# Reading the interface of a minibinder for a Legionella protein

Our target is a Legionella protein annotated as neurogenic locus notch like, possibly just one domain of it: MHHQTLAIFIFMAFSTVTSAQCIQDQYGEVVCGKGACLTDSNLKVVCSPYKNGECEKDSYGKVICGPGQCLRNRDGSVVCSTYPEGGCAKDQYGEVVCGAGECVKDRNGMVVCGGEGESCELNSYGEVKCGK

Our starting design is a helical minibinder of 86 residues: MSKAEQIADEMLEVFSGPEHAELRALIERAKGAIKFPGDEEAHAEAKRLFPQIKKRMVETLPPELRSQGLNGLAALRGQYQKERDQ

Predicted structure:
């Protein structure tokens, strides 16, 4: 006779909103911020002071944070949107461009950004369309 | 005045100094073209000018002002495309 143990896994809907983030530091202590947290090259946790703000590391491992999205520029520096929920994208040369809404790269490698609260998408013709 | 024209005017204010005269001239020409979003000749002129404006910003501006200019250009192009689609 075969006994099968039925394991019931409860699948919960995950909220991926990371308005507050907590990570452990090198000493096992939990560090939390209003926005994203990263660990710098000295193993120090740095968290964005902006609600839902993002962070990125520069080429030296220093954590830079802003109110919106952050990306590392081609020169190794970090550029962040100054708008809450503002986006960034890289152009064809790796230059970071940011705006008040979502940013996307078009077919020609230039960045287009929507206004506050707008999302953007690239259509089948390679044009960027932005709107609410 | 359209919202795209307003963005162009804000950029012109940022680059109002005499050291930015050539960049400002390019932005002024683009402003004239984006005024007519349904006009295909004007659209072709805008498409020709946007890369030239970007090139001038990258070649001549210090990092902080360059970022401000590139961000403005991205916003201008987004609003202009929206006005073409109306």
């Amino acid at each position: 006779m075969h006994h099968q143990t039925l394991a019931i896994f409860i699948f919960m809907a995950f909220s991926t909103v990371t308005s507050a983030q907590c990570i452990q530091d090198q000493y096992g202590e939990v560090v939390c911020g209003k926005g994203a947290c990263l660990t710098d090259s000295n193993l120090k946790v740095v968290c964005s002071p902006y609600k839902n703000g993002e962070c990125e590391k520069d080429s030296y491992g220093k954590v830079i944070c802003g109110p919106g999205q952050c990306l590392r520029n081609r020169d190794g520096s970090v550029v962040c949107s100054t708008y809450p929920e503002g986006g960034c994208a890289k152009d064809q040369y790796g230059e970071v461009v940011c705006g008040a809404g979502e940013c996307v790269k078009d077919r020609n490698g230039m960045v287009v950004c929507g206004g506050e609260g707008e999302s953007c998408e690239l259509n089948s013709y390679g044009e960027v369309k932005c709107g609410k | 005045m359209s919202k795209a024209e307003q963005i162009a005017d804000e950029m012109l204010e940022v680059f109002s100094g005499p050291e930015h005269a050539e960049l400002r001239a390019l932005i002024e020409r683009a402003k004239g073209a984006i005024k007519f979003p349904g006009d295909e000749e004007a659209h072709a002129e805008a498409k020709r000018l946007f890369p030239q404006i970007k090139k001038r910003m990258v070649e001549t501006l210090p990092p902080e002002l360059r970022s401000q200019g590139l961000n403005g250009l991205a916003a201008l192009r987004g609003q202009y495309q929206k006005e073409r689609d109306q």

The site we will be discussing is built mostly from strands of the target. It mixes valines and cysteines with charged residues, and takes in Tyr93 and Glu118 on loops. Every structure and every effect on binding here is a computed estimate, and none has been measured.

We compare each candidate with the incumbent, the best design so far. At the outset that is the starting design, which the prediction cannot place on the target with confidence.

## The faces of helices 3 and 4

Once R77K is made, the predicted interaction with the target is undermined. This replacement, on the binder's helix 4, keeps the positive charge but trades arginine's broad guanidinium group for a compact amine. Neither version has a trustworthy pose, so we have no contacts to explain the difference. The starting design stays.

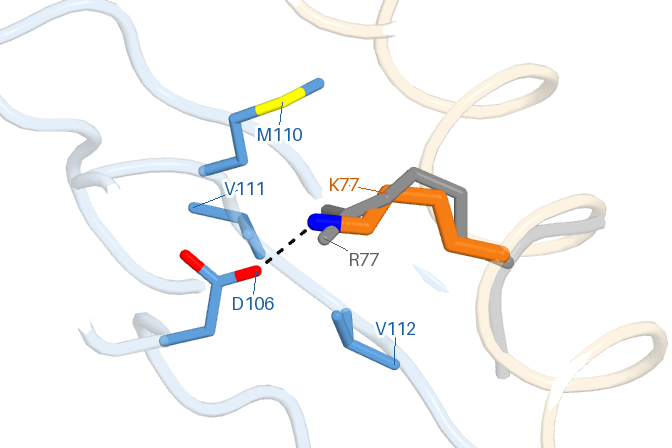
R77K near the target's Asp106, Met110, Val111 and Val112, with the old side chain in gray, the new one in orange and target residues in blue. Each close-up shows one of several predicted models, with close polar atoms joined by dashes; a bond that most other predictions lack is treated as absent in the text.

If you make K54R in this binder, predicted binding goes up sharply. This is the opposite exchange, on helix 3. With lysine there was no settled pose; now Arg54 forms a salt bridge with the target's Asp91 and rests against its Tyr93 and Met110. Since both side chains are positive, charge alone is an unlikely explanation. My inference is that the flat guanidinium can donate hydrogen bonds to the carboxylate while also lying against the neighboring side chains. This candidate becomes the incumbent.

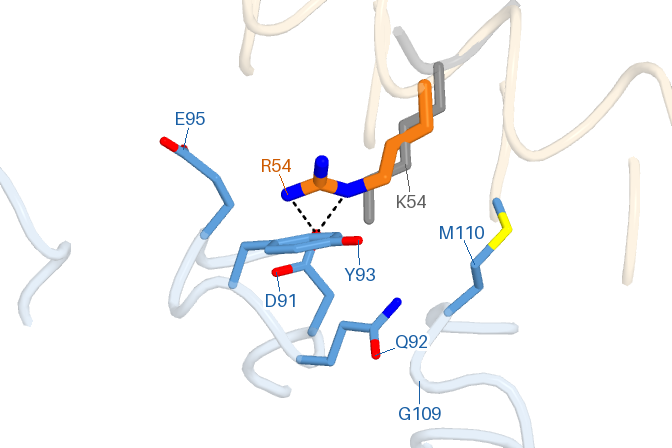
K54R beside the target's Asp91, Tyr93 and Met110.

Next, S67T and R77M are evaluated together, and the computed call is strongly favorable. Both sit on helix 4. Binder residue 67 only grazes the target's Val79, whether it is serine or threonine. Arg77 had a salt bridge to the target's Asp106, a hydrogen bond to the backbone of Val111, and packing against Met110 and Val112. Met77 keeps only the packing, and the binder's Pro51 also loses touch with Met110.

So the prediction improves while polar contacts disappear. Perhaps a flexible, uncharged side chain suits that greasy patch better, but the contacts do not settle it, and we cannot divide the credit between the replacements. We carry both forward, along with Arg54.

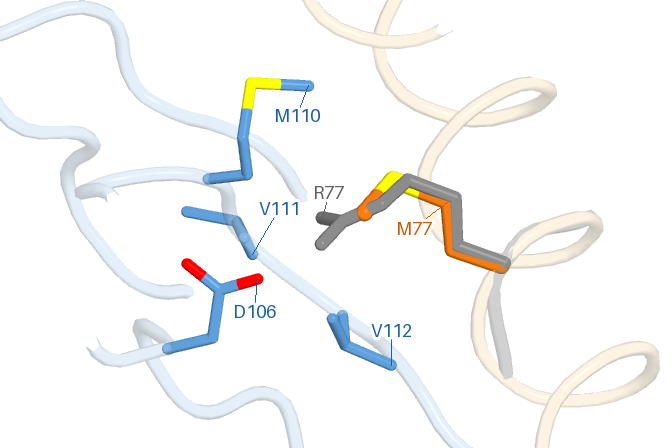
R77M among the target's Asp106, Met110, Val111 and Val112.

## The margins of the site

If R56E is engineered into this binder, the target is expected to find it an essentially unchanged partner. Neither the arginine nor the glutamate at this helix 3 position keeps any steady contact with the target, which is presumably why even a charge reversal passes unnoticed. We keep the incumbent.

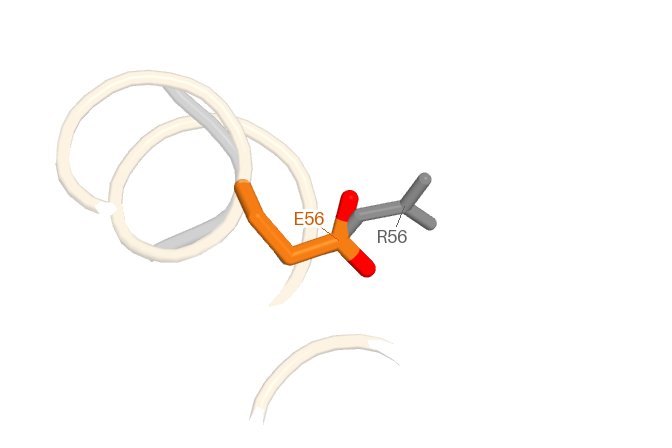
R56E, with no target residue close enough to be drawn.

Once K82Q is made, the modelled interaction is preserved at about the incumbent's level. Lys82, toward the end of the binder's helix 4, forms a salt bridge with the target's Glu118 and lies against that residue and Cys130. Glutamine still reaches Cys130 and offers Glu118 a hydrogen bond instead. A long, neutral donor can apparently stand in for the charge. With nothing gained, Lys82 stays.

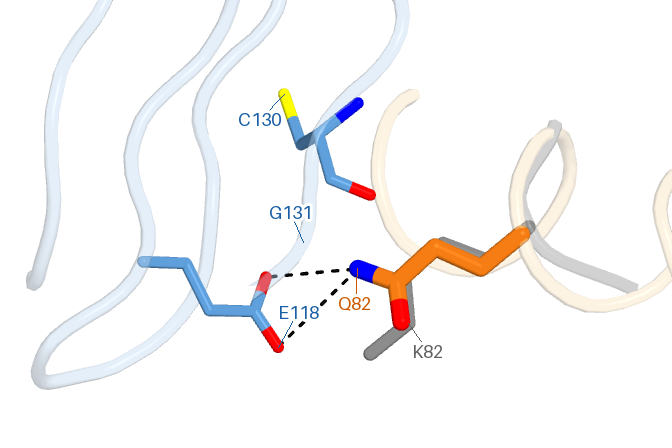
K82Q next to the target's Glu118 and Cys130.

## Around Asp91, Glu95 and Val97

If you make R66E and L70E together, predicted binding goes down steeply. In the incumbent's helix 4, Arg66 brushes the target's Glu95, and Leu70 sits against Glu95 and Val97. With glutamates at both positions, the candidate has no reliable pose. Putting acids beside an acid while removing a hydrophobic contact is a plausible cause, though we cannot say how much each replacement contributes. We take neither forward.

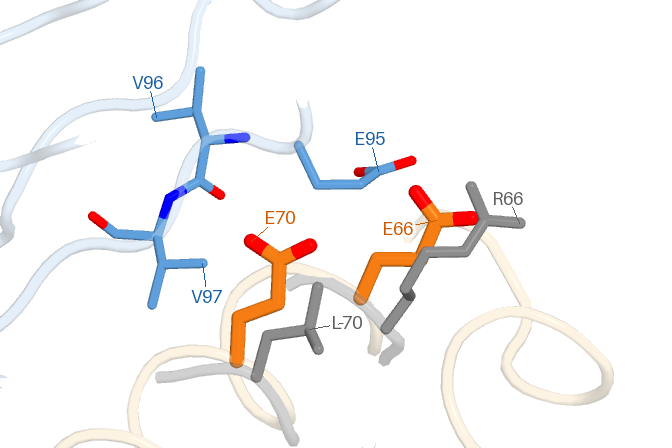
R66E and L70E, laid onto the incumbent's pose, near the target's Glu95, Val96 and Val97.

Now R54H is evaluated for its effect on binding, and the predicted call is neutral. The arginine's salt bridge to the target's Asp91 gives way to a hydrogen bond, and histidine nestles against Asp91, Tyr93 and Met110. Other binder residues join in: Phe50 and Pro51 meet Met110, and Val58 meets Tyr93. Histidine, like arginine, has a flat, nitrogen-bearing group that can donate a hydrogen bond, and the added packing may make up for the lost salt bridge. The incumbent keeps Arg54.

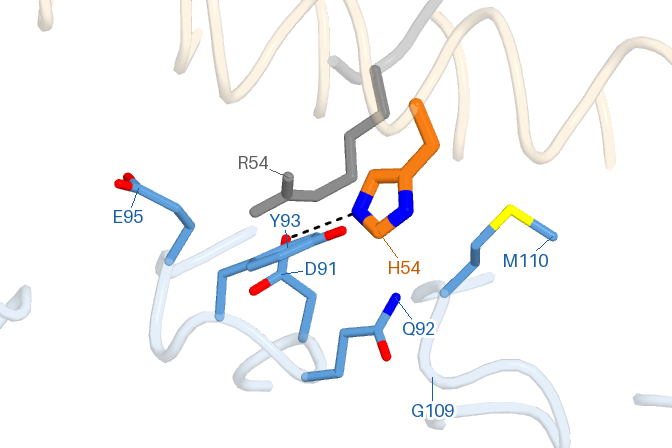
R54H facing the target's Asp91, Tyr93 and Met110.

## Helix 4 along the target's strands

If A74V is engineered into this binder, the target is predicted to find it a far looser partner. The binder's Ala74 is tucked against the target's Val111, Val112 and Cys113, so close that its backbone hydrogen-bonds to the backbone of Cys113. With valine, the prediction no longer settles on a pose. The likely trouble is room, since a branched side chain would hold those backbones apart. Alanine stays.

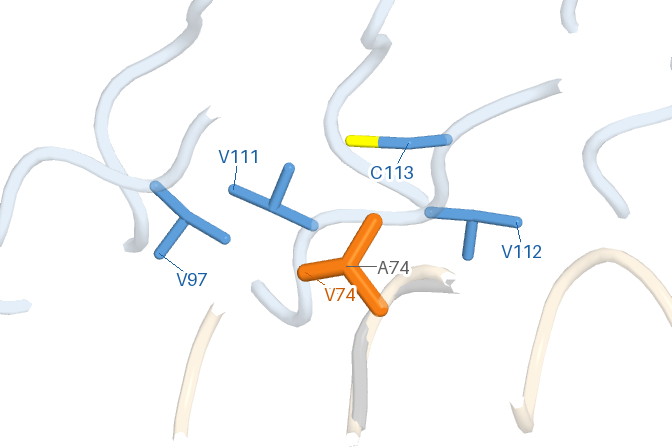
A74V, laid onto the incumbent's pose, against the target's Val97, Val111, Val112 and Cys113.

Once K82A is made, the predicted interaction is undermined. Where the binder's lysine reached the target's Glu118 and Cys130, alanine holds no lasting contact. Recall that glutamine was tolerated here. Together, these candidates suggest that the position needs length and a polar tip more than a formal charge. We retain the lysine.

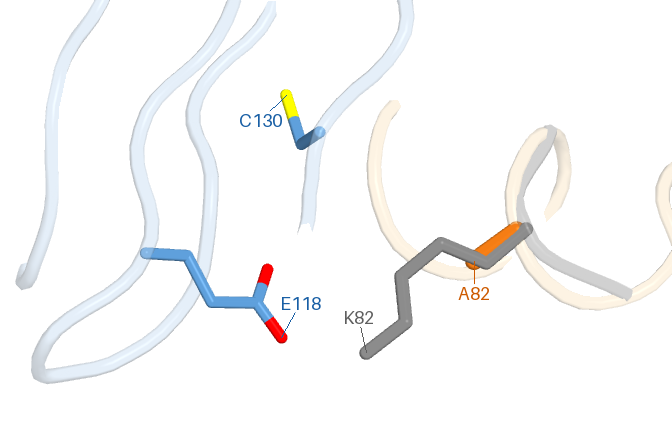
K82A across from the target's Glu118 and Cys130.

If you make R66H in this binder, computed binding drops a long way. Arg66 has only a glancing contact with the target's Glu95, yet with histidine we lose any dependable pose. So slight a contact does not explain so large an effect. A positive charge near this acidic area may matter, which would also fit the earlier candidate carrying Glu66, but that is conjecture. Arg66 remains.

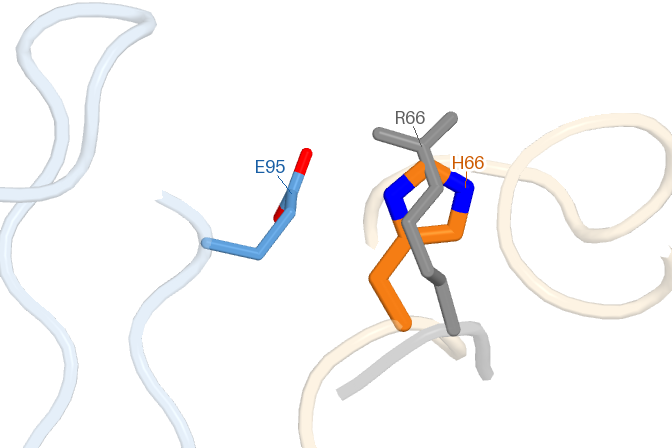
R66H, laid onto the incumbent's pose, near the target's Glu95.

G78W is evaluated next, and the computed call is strongly unfavorable. The binder's Gly78 hardly meets the target's Val112 and Cys113. Tryptophan spreads over both, extends to Gly114, Lys129 and Cys130, and hydrogen-bonds to Glu118. Meanwhile the binder's Asp85 stops packing against Lys129. Notice that more contact need not mean a better prediction: the bulky ring may disturb how the rest of the helix sits. We keep the glycine.

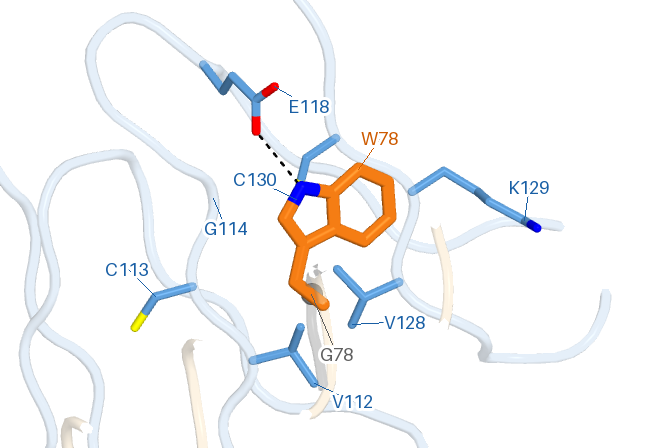
G78W among the target's Val112, Cys113, Gly114, Glu118, Lys129 and Cys130.

## The contacts at Cys98 and Lys129

If N71L and L73Y are engineered into helix 4, the target is expected to find the binder a much looser partner. Asn71 lies against the target's Cys98 and hydrogen-bonds to its backbone, while Leu73 just skims Met110. The candidate cannot be placed with confidence. A leucine side chain cannot make asparagine's hydrogen bond, and tyrosine adds bulk, so either could be responsible. The incumbent stands.

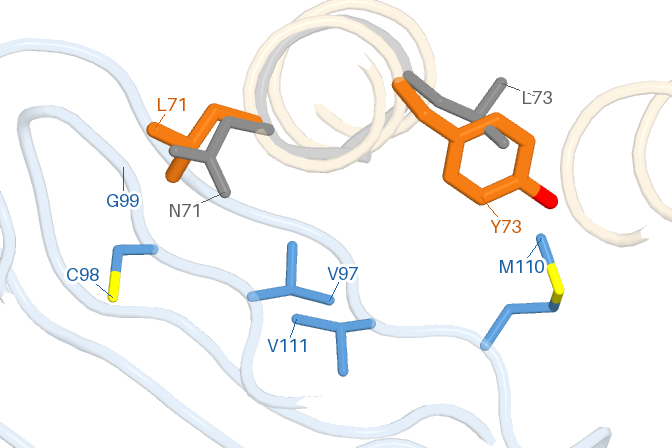
N71L and L73Y, laid onto the incumbent's pose, near the target's Val97, Cys98, Met110 and Val111.

Once N71I and D85E are made, the modelled interaction is severely undermined. Again binder position 71 loses the amide that bonded to the backbone of the target's Cys98. At the end of helix 4, Asp85 packs and forms a salt bridge with the target's Lys129; glutamate keeps the charge but lengthens the side chain. No convincing pose emerges. Suspicion falls on the lost amide, but neither replacement is tested alone, and neither is kept.

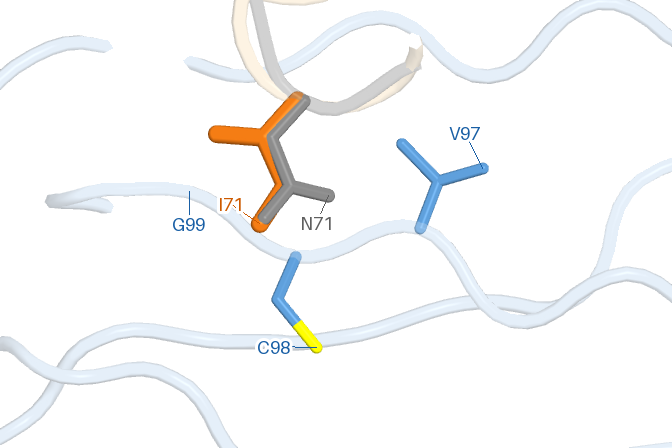
N71I, laid onto the incumbent's pose, beside the target's Val97, Cys98 and Gly99.

If you make V58K and D85E together, predicted binding falls heavily. Val58, on the binder's helix 3, lightly touches the target's Glu95, and Asp85 pairs with its Lys129. On paper, both new charges suit those partners, yet the pose becomes uncertain, and the contacts do not tell us why. D85E is shared with the previous candidate, which makes it suspect without proving it harmful. We keep Val58 and Asp85.

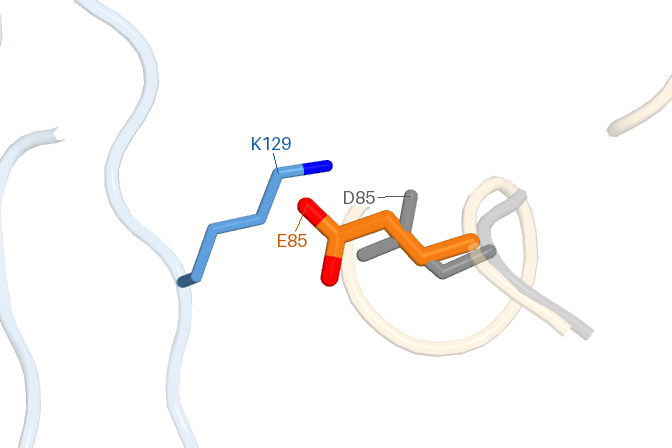
D85E, laid onto the incumbent's pose, next to the target's Lys129.

## Helix 3 at Asp91 and Tyr93

R54L is evaluated for its effect on binding, and the predicted call is very unfavorable. Leucine could in principle pack against the target's Tyr93 and Met110 as Arg54 does, but it has nothing to offer the carboxylate of Asp91, and no firm pose is found. Hydrophobic bulk alone seems insufficient, so the arginine stays.

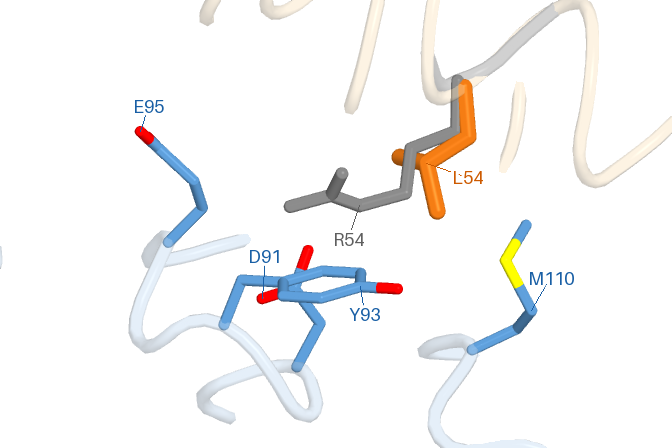
R54L, laid onto the incumbent's pose, near the target's Asp91, Tyr93 and Met110.

If R54G is engineered into this binder, the target is predicted to find it a far looser partner. Glycine removes the side chain that paired with the target's Asp91 and covered Tyr93 and Met110, and it may also loosen helix 3. Again there is no pose we can trust, and the incumbent stays. Across lysine, arginine, histidine, leucine and glycine, the residues that fare well here are those with a flat hydrogen-bond donor, although lysine was seen only in the earlier background.

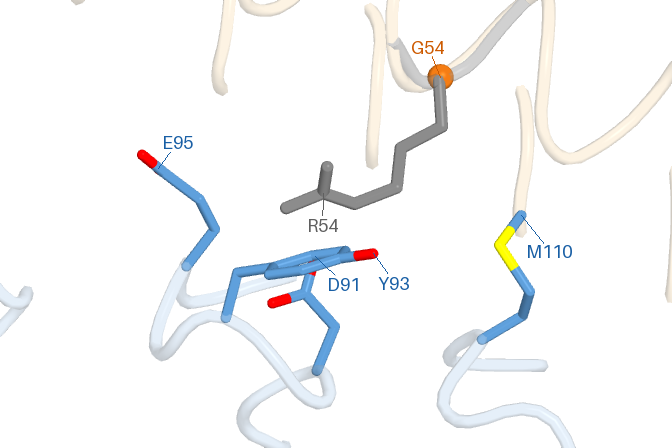
R54G, laid onto the incumbent's pose, opposite the target's Asp91, Tyr93 and Met110.

## The interface as a whole

The best design carries K54R, S67T and R77M. It has a confidently modelled interface and is predicted to bind far better than the start: MSKAEQIADEMLEVFSGPEHAELRALIERAKGAIKFPGDEEAHAEAKRLFPQIRKRMVETLPPELRTQGLNGLAALMGQYQKERDQ

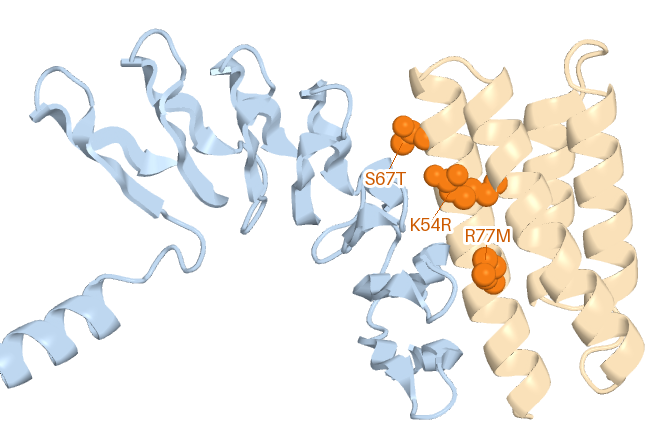
The whole final complex, with the target in pale blue, the binder in pale orange and the side chains that differ from the start as orange spheres.

So what does this target want? On the binder's helix 3, the predictions favor arginine or histidine at 54, bonding to the target's Asp91 and lying against Tyr93 and Met110. Along helix 4, they favor a small residue at 74, where the backbone meets the target's Cys113, along with glycine at 78 and arginine at 66.

The favored design also sets Leu70 against the target's Glu95 and Val97, Asn71 at the backbone of Cys98, and Met77, which arrived with Thr67, on Met110 and Val112. The evidence for those choices comes from paired replacements, so hold it more loosely. Farther along, the predictions favor a long polar side chain at 82, lysine or glutamine, to reach the target's Glu118 and Cys130. The binder's Gln81 and Asp85 complete the interface at the target's Lys129, though neither is tested alone.

The predictions argue against adding bulk at 74 or 78, trimming 82 to alanine, or removing the hydrogen-bond donor at 54. More tentatively, they argue against hydrophobic residues at 71 and against acids facing the target's Glu95.